The surface this nanobody covers on its target, a bacterial cupin, takes in an exposed β-strand, the hydrophobic side chains around it and a short helix near the C-terminus. The binder's CDR3 loop lies along the strand, while CDR1, CDR2 and part of the framework meet the helix and the tail beyond it.

Target sequence: MATHFTVPHAHFTTGMSVYPVGEGAPMHKHNCDEQVTLLEGTGECEIGGVITPLAYLDSTYIPAGIFHCFRNMGTTPMRILWVYDTVRVTRTFAADGIEVEHLSPADLMGNALSQ

Starting nanobody: QVQLVESGGGSVQAGGSLRLSCAASGSISSIKTMAWFRQAPGKGREGVAVIDDKSYYADAVKGRFTISQDNAKNTLYLQMNSLKPEDTAMYYCAAVVIESSFGLYYFIYIEQYWGQGTQVTVSS

Backbone model:
């Protein structure tokens, strides 16, 4: 299922992620700019080495190429809304430096994988 | 909602084998992919193996570990052969639900689910 192909002429990709307590997005960077807004729960982000707590409706702007992560440090699920300013999104994980396509198996695992 | 329960962990000497199981229940038809992760003491959690259409492995386990699912996709397995002390970790089952809407707009929903973990200890 390739959502970036379901809207002809789309210029961005949007969605949401829900993280259980203690989980989050691992340290990574994108080929595009990203905005992330906290919709539920609490948490923190680390963007370019700066850690900032997040509360309801706090929004972040993350330029392409800047390493970042989001962590649920609260006691309830953390829900974030994200927008990427491109239709073909990639993630490059800090752990291995490998660029992968958004939603691919390696993207979901956060580290390099091979058959 | 998805619930994941691991089993099959334990202690084994180097060169031995273990088979981990992960039982999935609840809204399992929504699961996009399933995976095994591990976390050694003092280290970050890392992906070990993932299965969807194909199976993918971290380099450290390739050729020694095999991920598989039953036909109903409600049980995930990890066959671990030729175990090394470096494989000592808490092993977690994970499932990722990905949903998307069609029609007037697109929207991606991603939710991860984790089991409680099962300890694997490999002594030299």

All structures and binding outcomes here come from computer prediction, and none has been measured. Numbering runs sequentially along each chain, without an antibody scheme. Target residues are labelled as such, and all others are the binder's.

The first variant is I108G. In CDR3, I108 makes backbone hydrogen bonds with target T14 and M16 and rests its side chain against target W82 and L103. The predicted effect on binding is strongly unfavorable, and the model cannot place the binder reliably. Glycine removes the hydrophobic contact and loosens the backbone, probably undermining the strand pairing too.

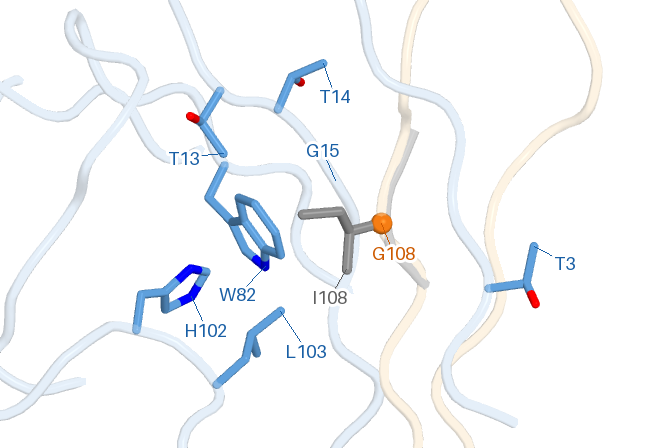
I108G beside target T14, W82 and L103, with the old side chain in gray, the new residue in orange and the target in blue. These views use one predicted model apiece and draw its polar contacts as dashes; the text follows the consensus of the predictions, so the two can differ.

K54G/I108N puts a polar residue at the same site and trims a CDR2 lysine that only grazes target Q115. Predicted effect: unfavorable for binding. N108 keeps the strand pairing and adds a hydrogen bond to the backbone of target T14, but loses target L103. An amide probably suits this greasy patch poorly, though K54G may contribute.

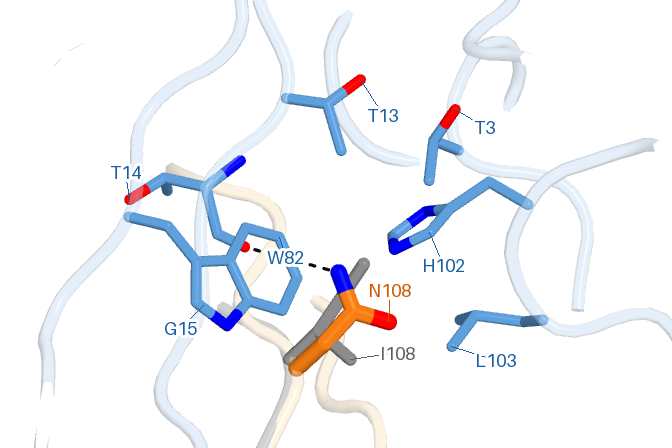
I108N near target T14, W82 and L103.

Y56N/Y105L replaces a CDR2 tyrosine lying against target P105, L113, S114 and Q115, and a CDR3 tyrosine that brushes target V7. With these, predicted binding comes out weaker than for the running best. N56 only skims target M109, L105 has no lasting contact, and A35 and F37 lose target M109. Giving up the broad ring at 56 is a plausible cause.

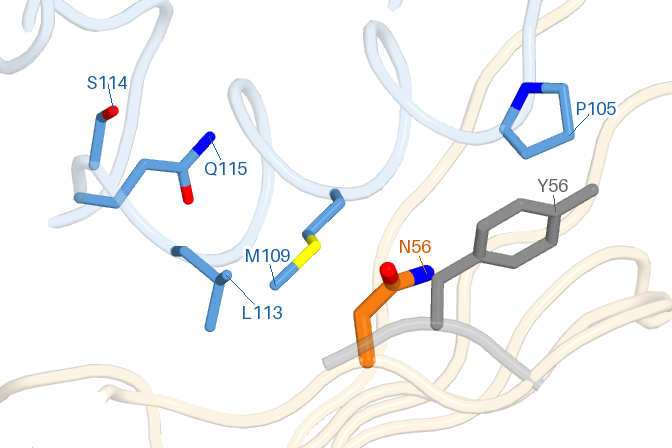
Y56N with target P105, M109 and L113 to Q115.

F102Q/I108F removes a CDR3 ring that touches target M1 and puts one where I108 meets target W82 and L103. The computed effect on binding is unfavorable. F108 keeps the isoleucine's partners and adds target T13, while Q102 just grazes target T3. Either the lost ring or the extra bulk could be responsible.

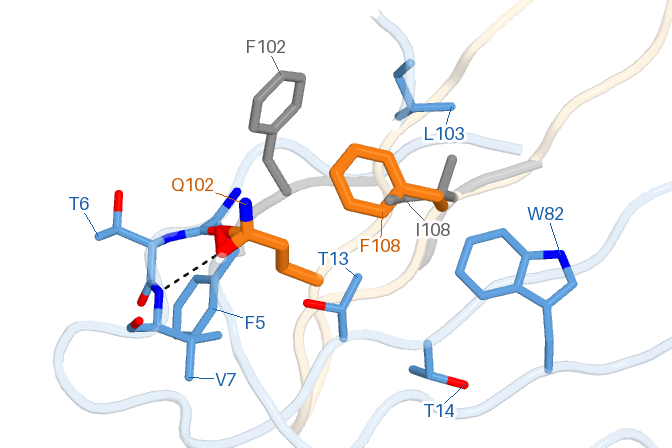
I108F and F102Q among target F5, T13, W82 and L103.

I108L, on its own, exchanges the residue against target W82 and L103 for its isomer. The prediction: unfavorable for binding. L108 keeps the backbone bonds and target W82, but trades target L103 for target F5. Shape seems to matter here as well as hydrophobicity, perhaps because isoleucine's β-branch favors a strand.

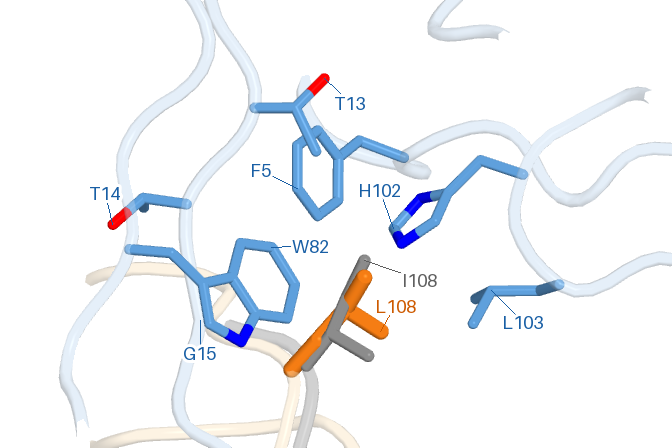
I108L near target F5, W82 and L103.

I110L/Q112Y moves further along CDR3. I110 pairs its backbone with target M16 and V18 and contacts target S17, W82 and L103, while Q112 lies against target Y19 and P20. With this pair, modelled binding comes out stronger, and the variant becomes the running best. L110 keeps only the backbone bonds, while Y112 hydrogen-bonds to the backbone of target L108 and touches target A112. Framework residues F37 and R45 also pick up target A112. A better hold on the helix and tail may explain the gain, though the substitutions are not separated.

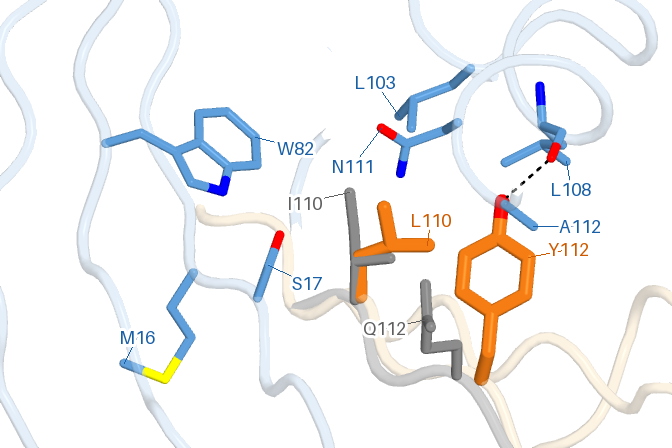
I110L and Q112Y with target M16, W82, L108 and A112.

T33P/L104I/E111S alters light contacts from CDR1 to target L108 and from CDR3 to target V7, plus the glutamate resting on target V18. The expected effect on binding is severely unfavorable, and no dependable complex emerges. Proline may distort the base of CDR1, but any of the three could be at fault.

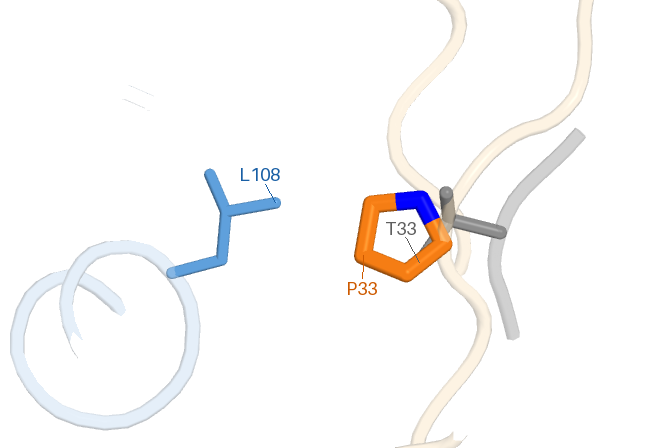
T33P beside target L108.

I108G/E111R strips the side chain now touching target T3, W82 and L103, and reverses the charge next to target V18. Predicted effect: highly unfavorable, with the binder's position left uncertain. I108G alone did the same in the starting design, so this says little about arginine.

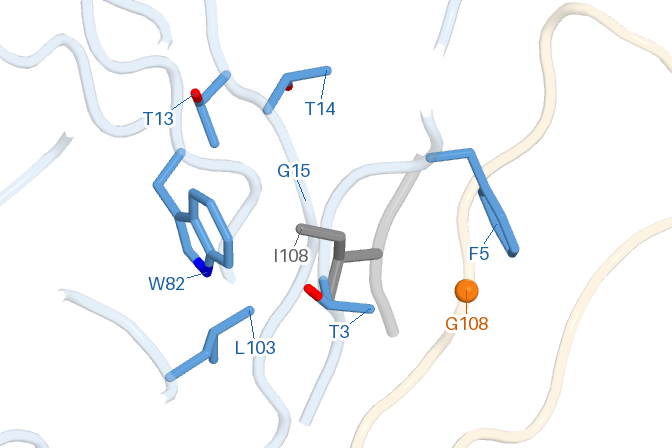
I108G among target T3, T14, W82 and L103.

Y57L/F102H/L110V changes a CDR2 residue with no stable contact, the ring now on target T6, and the leucine paired with target M16 and V18. Predicted binding comes out weaker than for the running best. V110 regains target S17 and L103, but H102 only brushes target F5, and Y106 and I108 lose target T3. Losses near the target's N-terminus may outweigh the recovered packing.

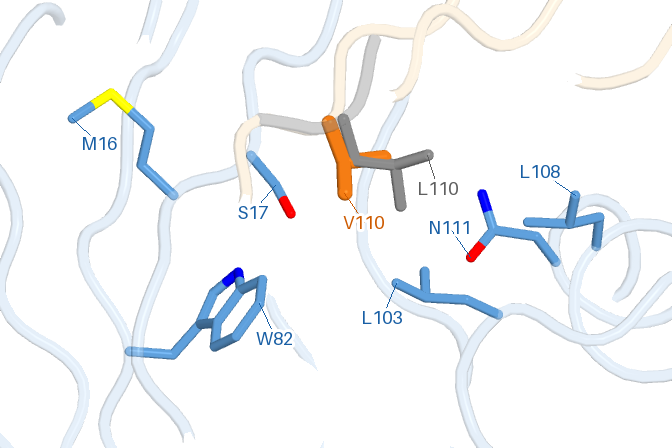
L110V near target M16, S17 and L103.

Y109I/Y112R replaces two tyrosines, one lying over target M16 and V18, the other engaging target L108 and A112. The modelled effect on binding is strongly unfavorable, and the prediction settles on no trustworthy arrangement. At least one of the rings probably matters, since isoleucine covers less surface and arginine brings charge to a largely nonpolar spot.

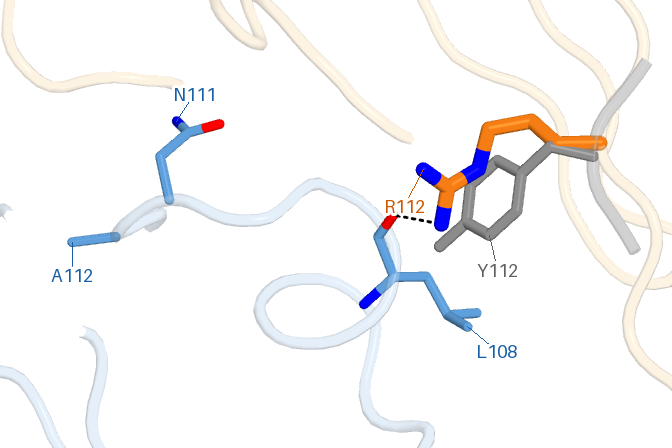
Y112R with target L108, N111 and A112.

Y105W/Y106F/Y109D edits a run of CDR3 tyrosines: Y105 skims target V7 and T14, Y106 touches target T3 and V7, and Y109 covers target M16 and V18. The forecast: very unfavorable for binding. The binder shifts, with W105 meeting target T6 and F106 meeting target V7, F12 and T14. D109 loses target V18, and the contacts with target A112 go too. A short, charged side chain on a hydrophobic stretch is a likely culprit.

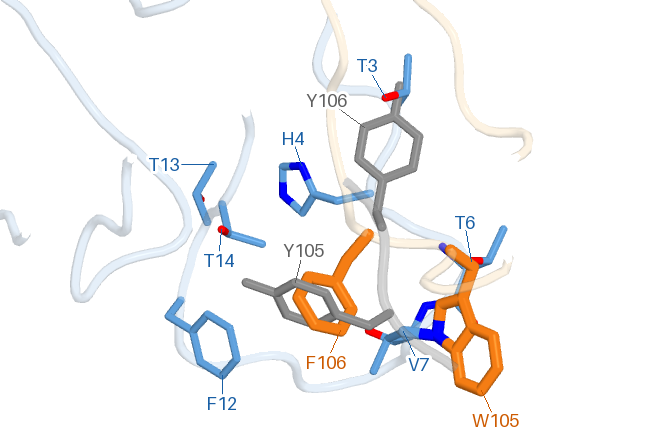
Y106F and Y105W near target T6, V7, F12 and T14.

F102Y adds only a hydroxyl to the ring against target T6. With it, computed binding comes out weaker than for the running best. Y102 merely grazes target F5 and T6, and Y106 and I108 again lose target T3. Together with the glutamine and histidine variants, this suggests a preference for a nonpolar ring here.

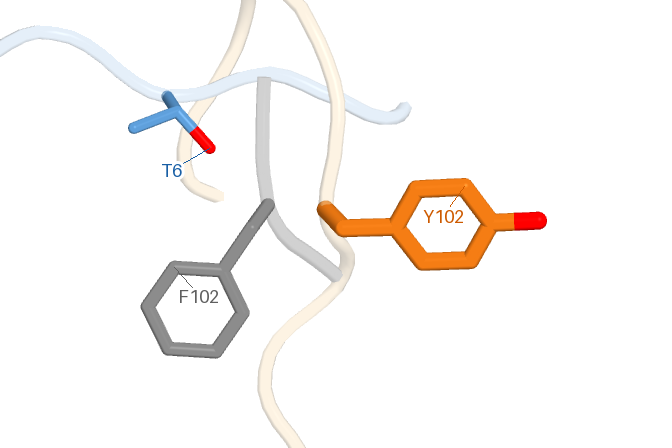
F102Y beside target T6.

V96I slightly enlarges a residue at the base of CDR3 that touches target L108. The predicted effect on binding is favorable, and V96I joins the running best. I96 has the same partner, while R45 and Y112 lose target A112 and I108 loses target T3. The extra carbon may fill space against the helix, though the contacts alone do not explain the gain.

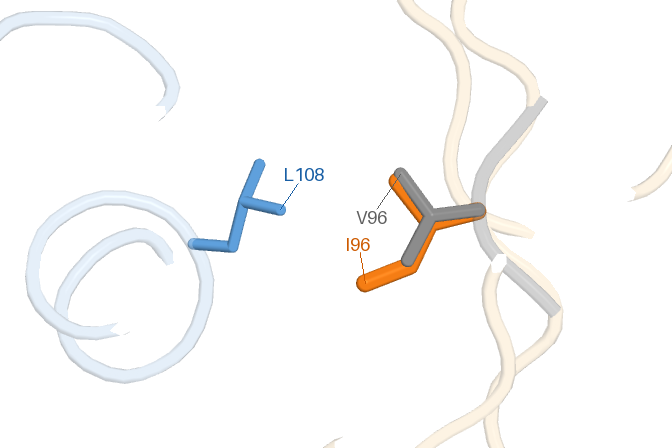
V96I beside target L108.

V50K/A58N/I96H makes three helix-facing residues polar: V50 sits on target P105 and M109, A58 brushes target M109, and I96 meets target L108. Expected effect: deeply unfavorable for binding, with no reliable placement. Burying polar or charged groups against this hydrophobic face is probably costly, though the blame cannot be divided.

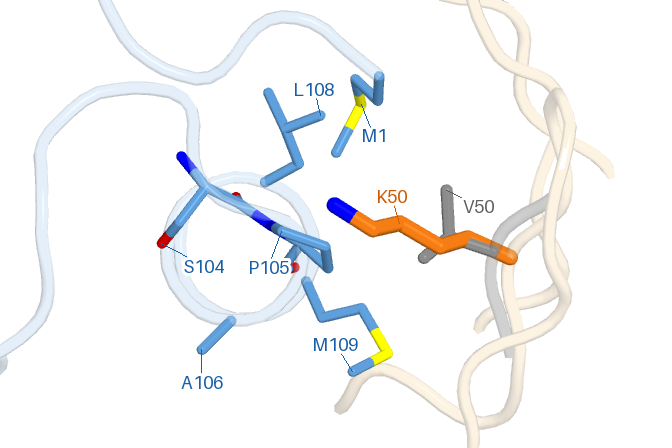
V50K, with the variant overlaid on the earlier design's pose, near target P105, L108 and M109.

D53L/E111L swaps two acids for leucine, one in CDR2 with no regular partner and one against target V18. Predicted binding comes out far weaker than for the running best. L53 still has no partner and L111 still touches target V18, so the contacts leave the drop unexplained.

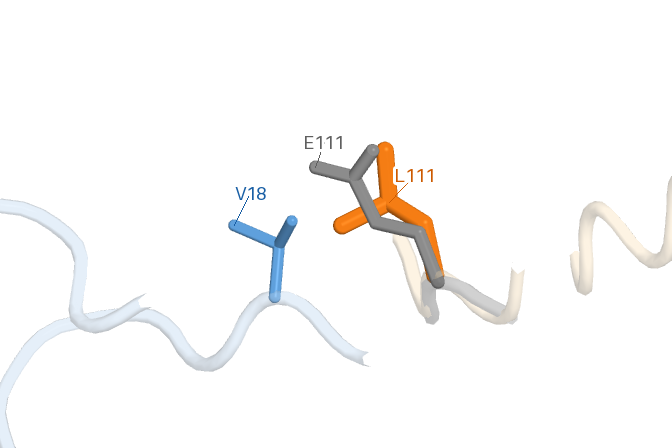
E111L beside target V18.

G103F/Y109E replaces a CDR3 glycine that skims target V7 and the tyrosine over target M16 and V18. The computed effect on binding is strongly unfavorable. F103 finds no lasting contact, and E109 keeps only target M16. L110 and E111 also lose target V18, despite new contacts along the tail. As with aspartate, an acid at 109 may loosen this end of the strand, although the loop may also need its glycine.

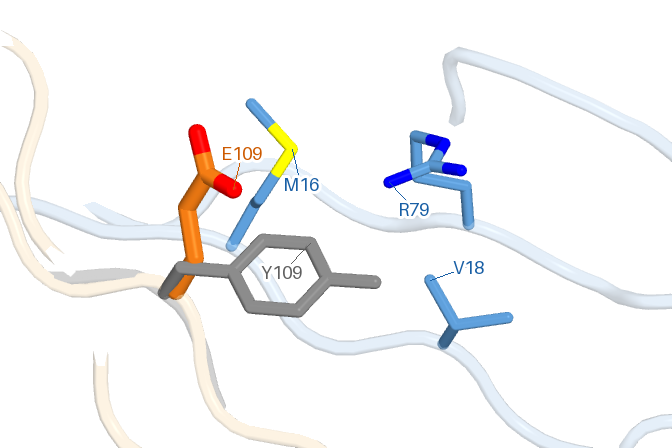
Y109E near target M16, V18 and R79.

D52G/Y105G/Y112F changes a CDR2 aspartate without a stable contact, a tyrosine now on target T14, and the tyrosine bonded to the backbone of target L108. The prediction: heavily unfavorable for binding. Neither glycine holds the target, and F112 lies against target L108 and N111 without the hydrogen bond. The missing hydroxyl could matter, as could floppier loops.

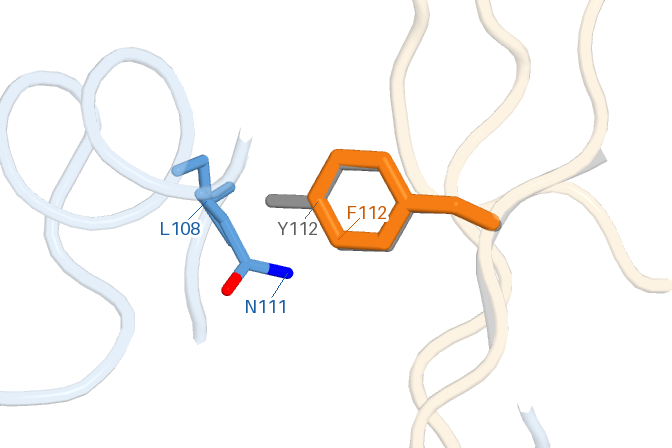
Y112F with target L108 and N111.

T33I/I98L/S101D alters a CDR1 threonine that grazes target L108, a CDR3 isoleucine resting on that same residue, and a serine with no persistent contact. With these, modelled binding comes out stronger, and all three are carried forward. I33 packs against target M1 and L108, L98 turns to target M1 and L103, and D101 stays unengaged. The new side chains plausibly extend a hydrophobic cluster between the target's N-terminus and its helix, though no single substitution can take the credit.

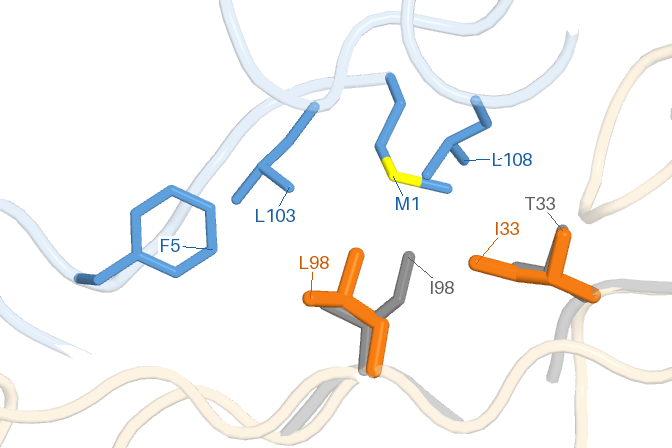
I98L and T33I among target M1, F5, L103 and L108.

That variant is the best overall. It carries T33I/V96I/I98L/S101D/I110L/Q112Y, has a confidently modelled interface, and is predicted to bind far better than the start.

Final nanobody: QVQLVESGGGSVQAGGSLRLSCAASGSISSIKIMAWFRQAPGKGREGVAVIDDKSYYADAVKGRFTISQDNAKNTLYLQMNSLKPEDTAMYYCAAIVLESDFGLYYFIYLEYYWGQGTQVTVSS

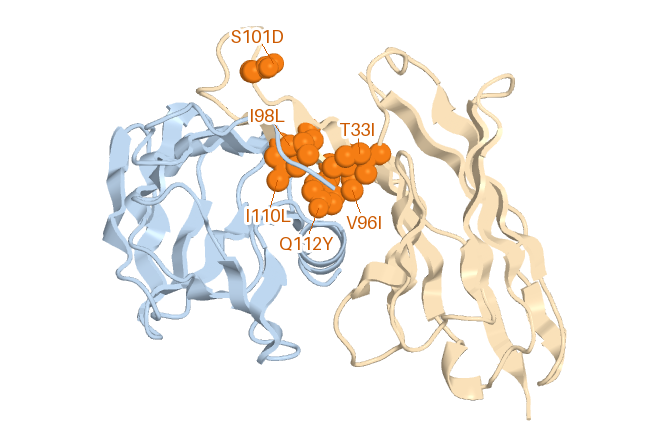
The final complex, with the target in pale blue, the binder in pale orange and the side chains that differ from the start as orange spheres.

For this target, the predictions favor a CDR3 that pairs as a strand, with positions 108 and 110 bonding to the backbone of target T14, M16 and V18. The clearest side-chain preference is isoleucine at 108, against target W82 and L103, followed by phenylalanine over tyrosine at 102. The best design also keeps F107 and Y109 lying over the strand, with leucine at 110 and glutamate at 111.

Around the helix, the predictions favor aliphatic side chains at 33, 50, 96 and 98, covering target M1, L103, P105, L108 and M109. They also favor keeping tyrosine at 56 and a tyrosine at 112 that can bond to the backbone of target L108. In the framework, F37 meets target M109 and R45 forms a salt bridge with target E23, though neither was varied.

The main thing to avoid is glycine at 108. Acids at 109 and polar residues facing the helix also look risky, although they appear only alongside other substitutions. Added hydrophobicity or extra contacts do not guarantee a better prediction, and each side chain seems to need the right shape for its own patch.